# Reshaping an antibody against a ParE-like toxin domain

An arginine at the start of a helix, with a strand just before it and lysines just after, marks the antibody's site on this target, a bacterial ParE-like toxin domain-containing protein. All structures and changes in binding described here come from a computer model, with no laboratory measurement.

Target: MKIARTRSFKKEYEKLEVMMRDAVDKKLILLLKNSRHPSLRFKKVKGHAGIWEISITMHYRLLLLIEDNCYTMLRIGTHDILNKI

Starting antibody Fv: VH: QVQLVQSGAEVKKPGSSVKVSCKASGGKNIVYDIGWVRQAPGQGLEWVGSVDFFDGTPNYARKFQGRVTITADKSSNIAYMELTSLRFEDTAVYYCARDDSIYDYINGPDDTVSYHVWGQGTTVTVSS VL: QSALTQPPSASGSPGQSVTISCTGTYNDDEGYVVGSWYQQHAGKVPKLMIFEVSKRASGVPDRFSGSKSGNTASLTVSGLQAEDEADYYCSSYSDKLDVDVFGGGTKLTVL

Numbering runs sequentially along each chain. That arginine is target R7, which forms salt bridges with heavy-chain D33 and D99. Each trial alters the parent sequence, meaning the best design so far, and is compared with it.

## Trial 1: heavy-chain F54->M/Y105->E/D110->E/V113->Q

Problem: Heavy-chain F54 rests against target I51, L74, R75 and I85, and Y105 makes a backbone hydrogen bond to target R5. D110 and V113 graze target K10 and R7, respectively. What follows from changing all four?

Solution: The variant is less likely to bind, by the model, and has no reliable pose. Losing aromatic bulk may hurt, but no single change can be blamed.

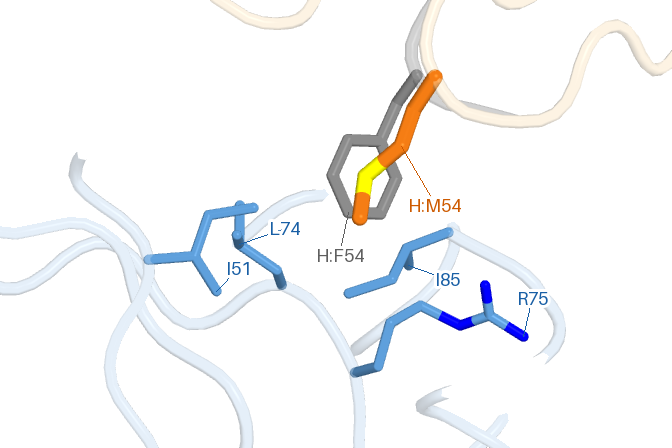
Heavy-chain F54->M is overlaid on the parent pose near target I51, L74, R75 and I85, with the old side chain gray, the new one orange and target residues blue. Throughout, dashed lines are the polar contacts of just the one model drawn; the description keeps to bonds found in a majority of the models.

## Trial 2: heavy-chain Y103->F/D111->Q and light-chain Y93->R/D95->S

Problem: Heavy-chain Y103 packs against and hydrogen-bonds to target R5 and R7, while D111 forms salt bridges with target R5 and K10. Light-chain Y93 leans on target R7, and D95 pairs with target K10. How does the interface take these changes?

Solution: Binding becomes far less likely, by the model, which cannot place the antibody with confidence. Removing acids and adding an arginine plausibly clashes with this positively charged patch.

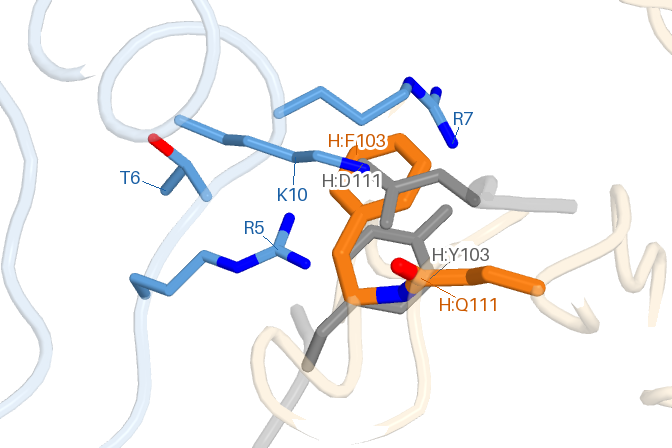
Heavy-chain Y103->F/D111->Q is overlaid on the parent pose beside target R5, T6, R7 and K10.

## Trial 3: heavy-chain D110->I/D111->N

Problem: Heavy-chain D110 only brushes target K10, whereas D111 pairs with target R5 and K10. Can neutral residues stand in?

Solution: The model finds this variant far less likely to bind, and its pose is uncertain. Asparagine keeps aspartate's shape without its charge, so lost salt bridges are a likely cause, though D110->I may contribute.

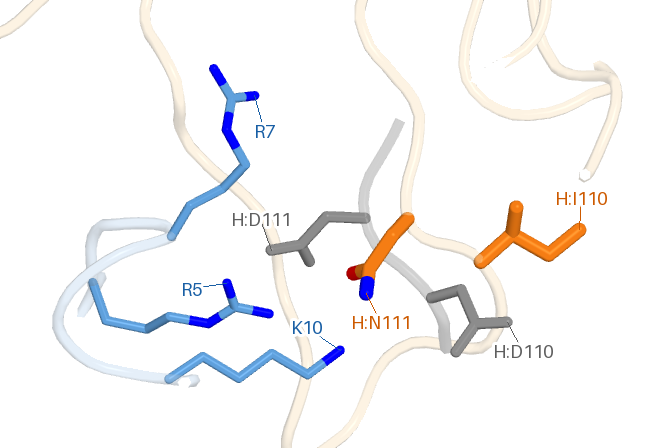
Heavy-chain D110->I/D111->N is overlaid on the parent pose near target R5, R7 and K10.

## Trial 4: heavy-chain S101->R

Problem: Heavy-chain S101 lightly touches target R5, T6 and R7. What does a long side chain do here?

Solution: This one change makes predicted binding far less likely and leaves no dependable pose. A bulky cation is probably crowded and repelled beside the target's arginines.

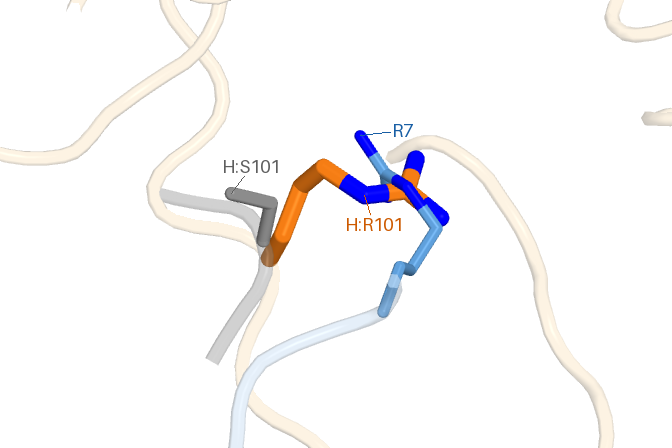
Heavy-chain S101->R is overlaid on the parent pose next to target R7.

## Trial 5: heavy-chain D99->F/Y103->D/Y105->F/N107->K

Problem: Heavy-chain D99 pairs with target R7, Y103 lies against target R5 and R7, and Y105 makes a backbone hydrogen bond to R5. N107 has no consistent contact. How does this rearrangement of rings and charges fare?

Solution: It is far less likely to bind, by the model, with no clear pose. Stripping an acid and a ring from around target R7 could explain this, but the individual effects are hidden.

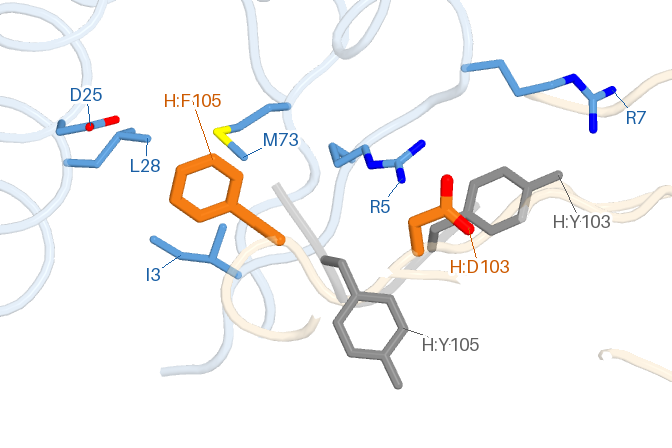
Heavy-chain Y103->D/Y105->F is overlaid on the parent pose among target I3, R5, R7, D25, L28 and M73.

## Trial 6: heavy-chain D99->S/Y103->E/D104->F/V113->E

Problem: Heavy-chain D99 and Y103 engage target R7, which V113 just reaches, and D104 skims target I3 and A4. Can the loop's acids be relocated?

Solution: The model rates binding less likely and settles on no trustworthy pose. Net charge is unchanged, suggesting that the placement of acids, or the ring at heavy-chain 103, matters.

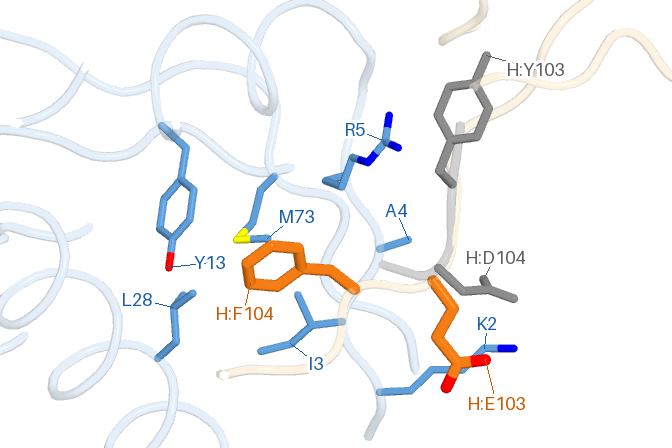
Heavy-chain Y103->E/D104->F is shown with target K2, I3, A4, R5, Y13, L28 and M73.

## Trial 7: heavy-chain N29->S/S101->N/Y105->F/T112->D

Problem: Heavy-chain N29 grazes target L65, and S101 grazes target R5, T6 and R7. Y105 and T112 make backbone hydrogen bonds to target R5 and R7, respectively. What do these modest substitutions do?

Solution: The variant is more likely to bind, by the model, and becomes the parent sequence. Heavy-chain F105 packs against target I3, A4, R5, F9, Y13 and L28, and its backbone pairs with that of I3. Heavy-chain N101 contacts target T6 and R7 and hydrogen-bonds to the R7 backbone. Heavy-chain D112 keeps the backbone bond, while S29 brushes target L65 and E67.

Without a hydroxyl, the ring may sit more easily in this largely nonpolar pocket. Still, the credit belongs to the set, and Y105->F also appeared in trial 5.

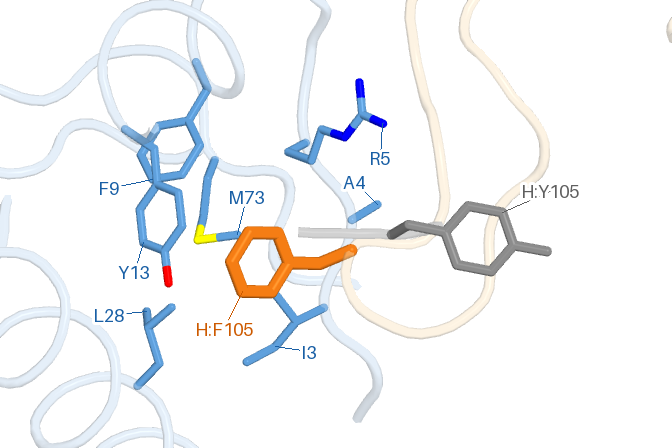
Heavy-chain Y105->F is shown among target I3, A4, R5, F9, Y13, L28 and M73.

## Trial 8: heavy-chain P109->G

Problem: Heavy-chain P109 makes no lasting contact with the target. Does swapping it matter?

Solution: Predicted binding becomes more likely, and the change is carried forward. Heavy-chain G109 only skims target R5 and K10. Elsewhere, heavy-chain I30 now packs against target L65, and D112 loses its backbone bond to target R7. Removing proline's constraint may let the loop settle differently.

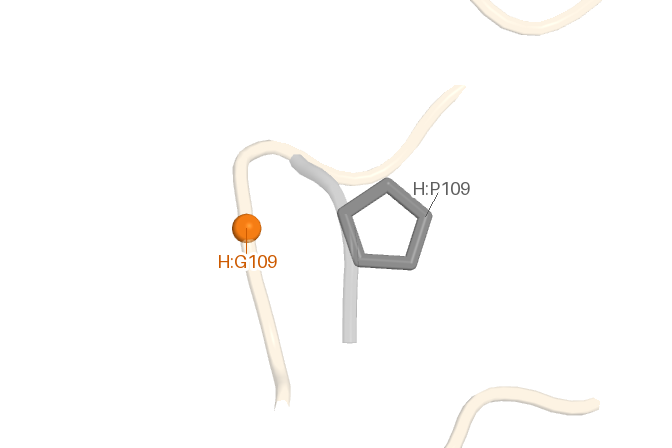
Heavy-chain P109->G is shown, with no target residue near enough to draw.

## Trial 9: heavy-chain G109->H

Problem: Heavy-chain G109 sits at the fringe of target R5 and K10. What if it gains a side chain?

Solution: The variant is about as likely to bind, by the model, so glycine stays. Histidine makes the same faint contacts, suggesting that trial 8 owed more to losing proline than to gaining glycine.

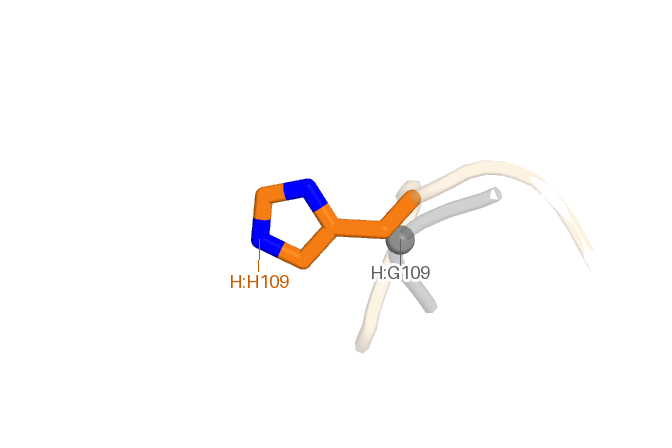
Heavy-chain G109->H is shown, with no target residue near enough to draw.

## Trial 10: heavy-chain N101->S/G108->L/G109->P/D112->L

Problem: Heavy-chain N101 hydrogen-bonds to the target R7 backbone, and G108 has no regular contact. G109 brushes target R5 and K10, and D112 brushes R7. How do two reversions and two leucines combine?

Solution: By the model, binding is far less likely. Heavy-chain S101 loses the hydrogen bond and packing, and the leucines make only glancing contact. New hydrogen bonds, from heavy-chain P109's backbone to target R5 and from heavy-chain D52 and D55 to target S8, do not compensate. A stiffer loop with a looser hold on target R7 may be responsible.

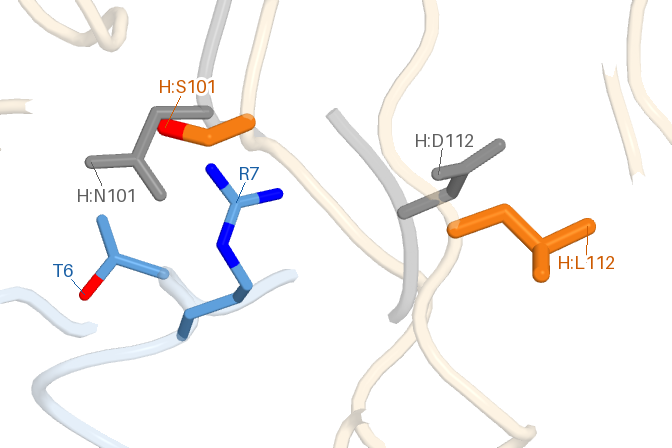
Heavy-chain N101->S/D112->L is shown beside target T6 and R7.

## Trial 11: heavy-chain F105->V

Problem: Heavy-chain F105 fills the pocket lined by target I3, F9, Y13 and L28. Will a smaller hydrophobic residue serve?

Solution: Valine leaves the antibody less likely to bind, by the model. It keeps the backbone pairing and the packing against target I3, A4 and R5, but appears too short to reach F9, Y13 and L28. Heavy-chain I30 also leaves target L65, and light-chain D95 loses a salt bridge with target K11.

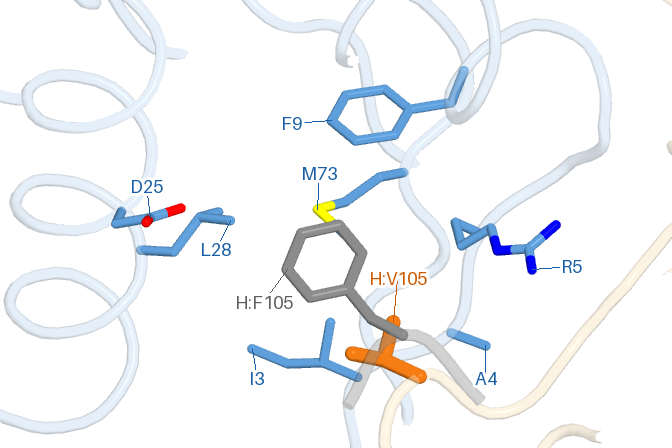
Heavy-chain F105->V is shown with target I3, A4, R5, F9, D25, L28 and M73.

## Trial 12: heavy-chain D52->A/D55->G

Problem: Heavy-chain D52 grazes target S8, and D55 forms a salt bridge with target R75. What happens when both are trimmed?

Solution: The model considers binding less likely. Heavy-chain A52 still grazes target S8, but G55 only brushes target R75. The missing salt bridge may matter, although the two changes are not tested separately.

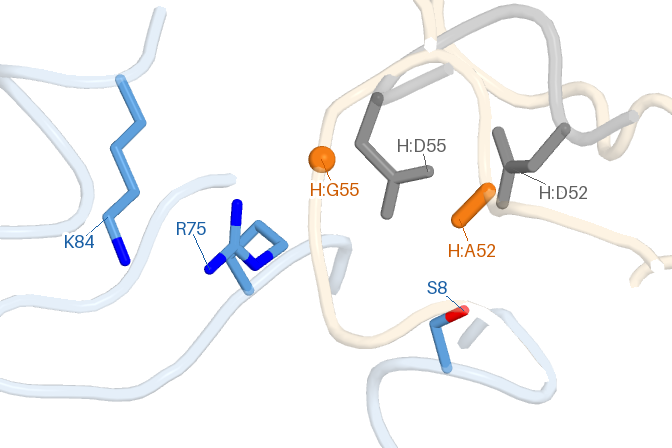
Heavy-chain D52->A/D55->G is shown near target S8, R75 and K84.

## Trial 13: heavy-chain Y103->L

Problem: Heavy-chain Y103 pairs backbones with target R5, packs against R5 and R7, and hydrogen-bonds to R7. Can leucine do this job?

Solution: This variant is less likely to bind, by the model. Only the backbone pairing survives at this position. Heavy-chain D112 regains its backbone bond to target R7, while I30 slips off target L65. A flat ring with a hydroxyl probably suits the arginines better than a branched hydrocarbon.

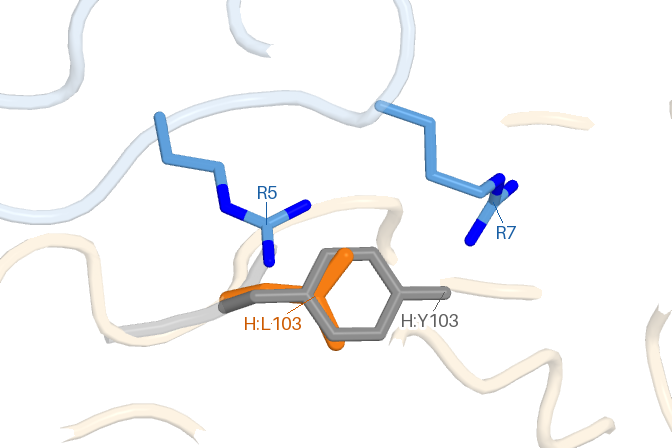
Heavy-chain Y103->L is shown beside target R5 and R7.

## Trial 14: heavy-chain I106->W/V113->I

Problem: In the parent sequence, heavy-chain I106 has no stable contact, and V113 just reaches target R7. What does extra bulk bring?

Solution: The pair makes binding more likely, by the model, and joins the parent sequence. Heavy-chain W106 lies against target I3, L28 and I29, and I113 packs against target R7. Heavy-chain D55 loses its salt bridge with target R75, and I102 leaves target T72. The added nonpolar contact seems to outweigh those losses, though neither change is isolated.

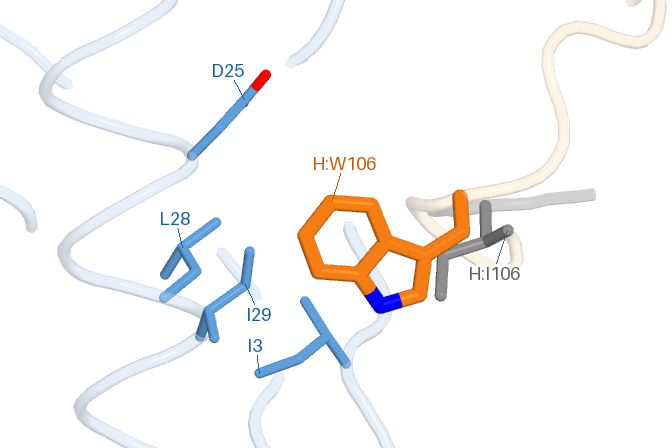
Heavy-chain I106->W is shown with target I3, D25, L28 and I29.

## Trial 15: heavy-chain F54->L

Problem: Heavy-chain F54 covers target I51, L74 and I85. How does leucine compare?

Solution: The predicted likelihood of binding is essentially unchanged, and F54 stays. Leucine packs only against target L74, and light-chain D95 loses its salt bridge with target K10. The contacts do not explain why these losses cost so little.

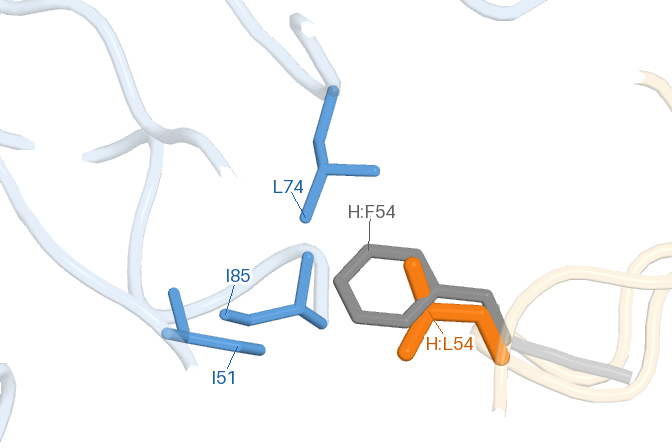
Heavy-chain F54->L is shown near target I51, L74 and I85.

## Trial 16: light-chain D95->W

Problem: Light-chain D95 has a salt bridge with target K10 and a backbone hydrogen bond to target K11. What does tryptophan do here?

Solution: The model finds binding about equally likely, and the parent sequence is kept. The backbone bond remains without the salt bridge, perhaps dispensable because heavy-chain D111 also pairs with target K10.

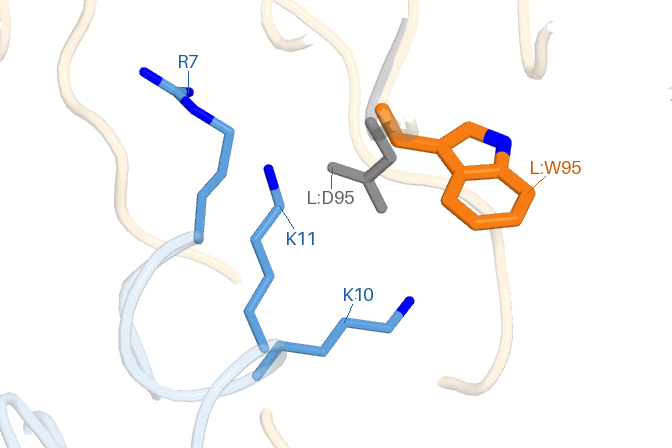
Light-chain D95->W is shown with target R7, K10 and K11.

## Trial 17: heavy-chain D111->M

Problem: Heavy-chain D111 forms salt bridges with target R5 and K10 and rests against R7. Can packing substitute for charge?

Solution: With methionine the antibody is less likely to bind, by the model, and the change is dropped. It packs against target R5, R7 and K10 but forms no salt bridge. Charge appears to matter here, consistent with trials 2 and 3.

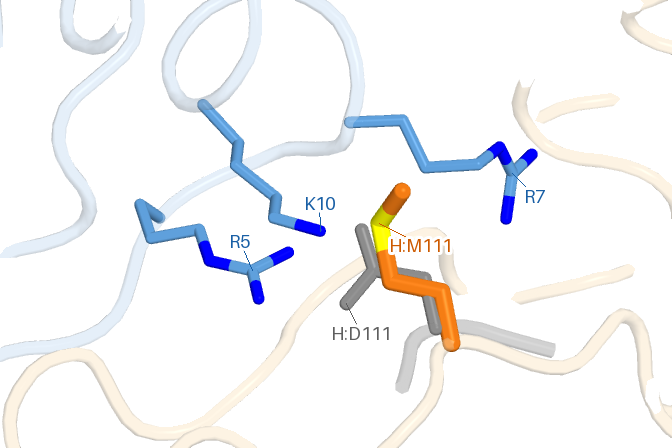
Heavy-chain D111->M is shown beside target R5, R7 and K10.

## The resulting design

The best design comes from trial 14 and carries heavy-chain N29->S/S101->N/Y105->F/I106->W/P109->G/T112->D/V113->I. By the model, it is far more likely to bind than the starting antibody, and its interface is confidently placed.

Final Fv: VH: QVQLVQSGAEVKKPGSSVKVSCKASGGKSIVYDIGWVRQAPGQGLEWVGSVDFFDGTPNYARKFQGRVTITADKSSNIAYMELTSLRFEDTAVYYCARDDNIYDFWNGGDDDISYHVWGQGTTVTVSS VL: QSALTQPPSASGSPGQSVTISCTGTYNDDEGYVVGSWYQQHAGKVPKLMIFEVSKRASGVPDRFSGSKSGNTASLTVSGLQAEDEADYYCSSYSDKLDVDVFGGGTKLTVL

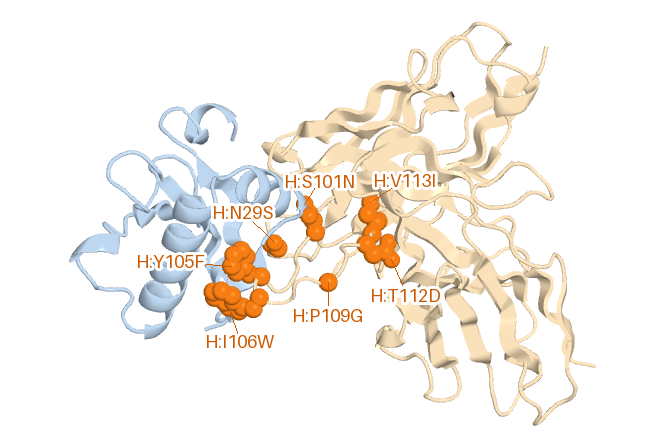
The final complex shows the target in pale blue, the antibody in pale orange and the side chains that differ from the start as orange spheres.

## What this target wants from a binder

Around target R5, R7 and K10, the predictions favor well-placed acids and a tyrosine. Heavy-chain D111 and Y103 have the most direct support, since replacing either alone makes predicted binding less likely. Heavy-chain D33, D99, N101 and I113 and light-chain Y93 also surround target R7, though their individual worth is unresolved.

On the nonpolar surface formed by target I3, F9, Y13, L28 and I29, the predictions favor large aromatic side chains: phenylalanine at heavy-chain 105 and, with I113 alongside, tryptophan at 106. Heavy-chain 54 tolerates leucine, 109 accepts glycine or histidine, and light-chain 95 can spare its charge.

The changes to avoid, by the model, are arginine at heavy-chain 101, leucine at 103, valine at 105, proline at 109, a neutral residue at 111, and trimming D52 and D55 together.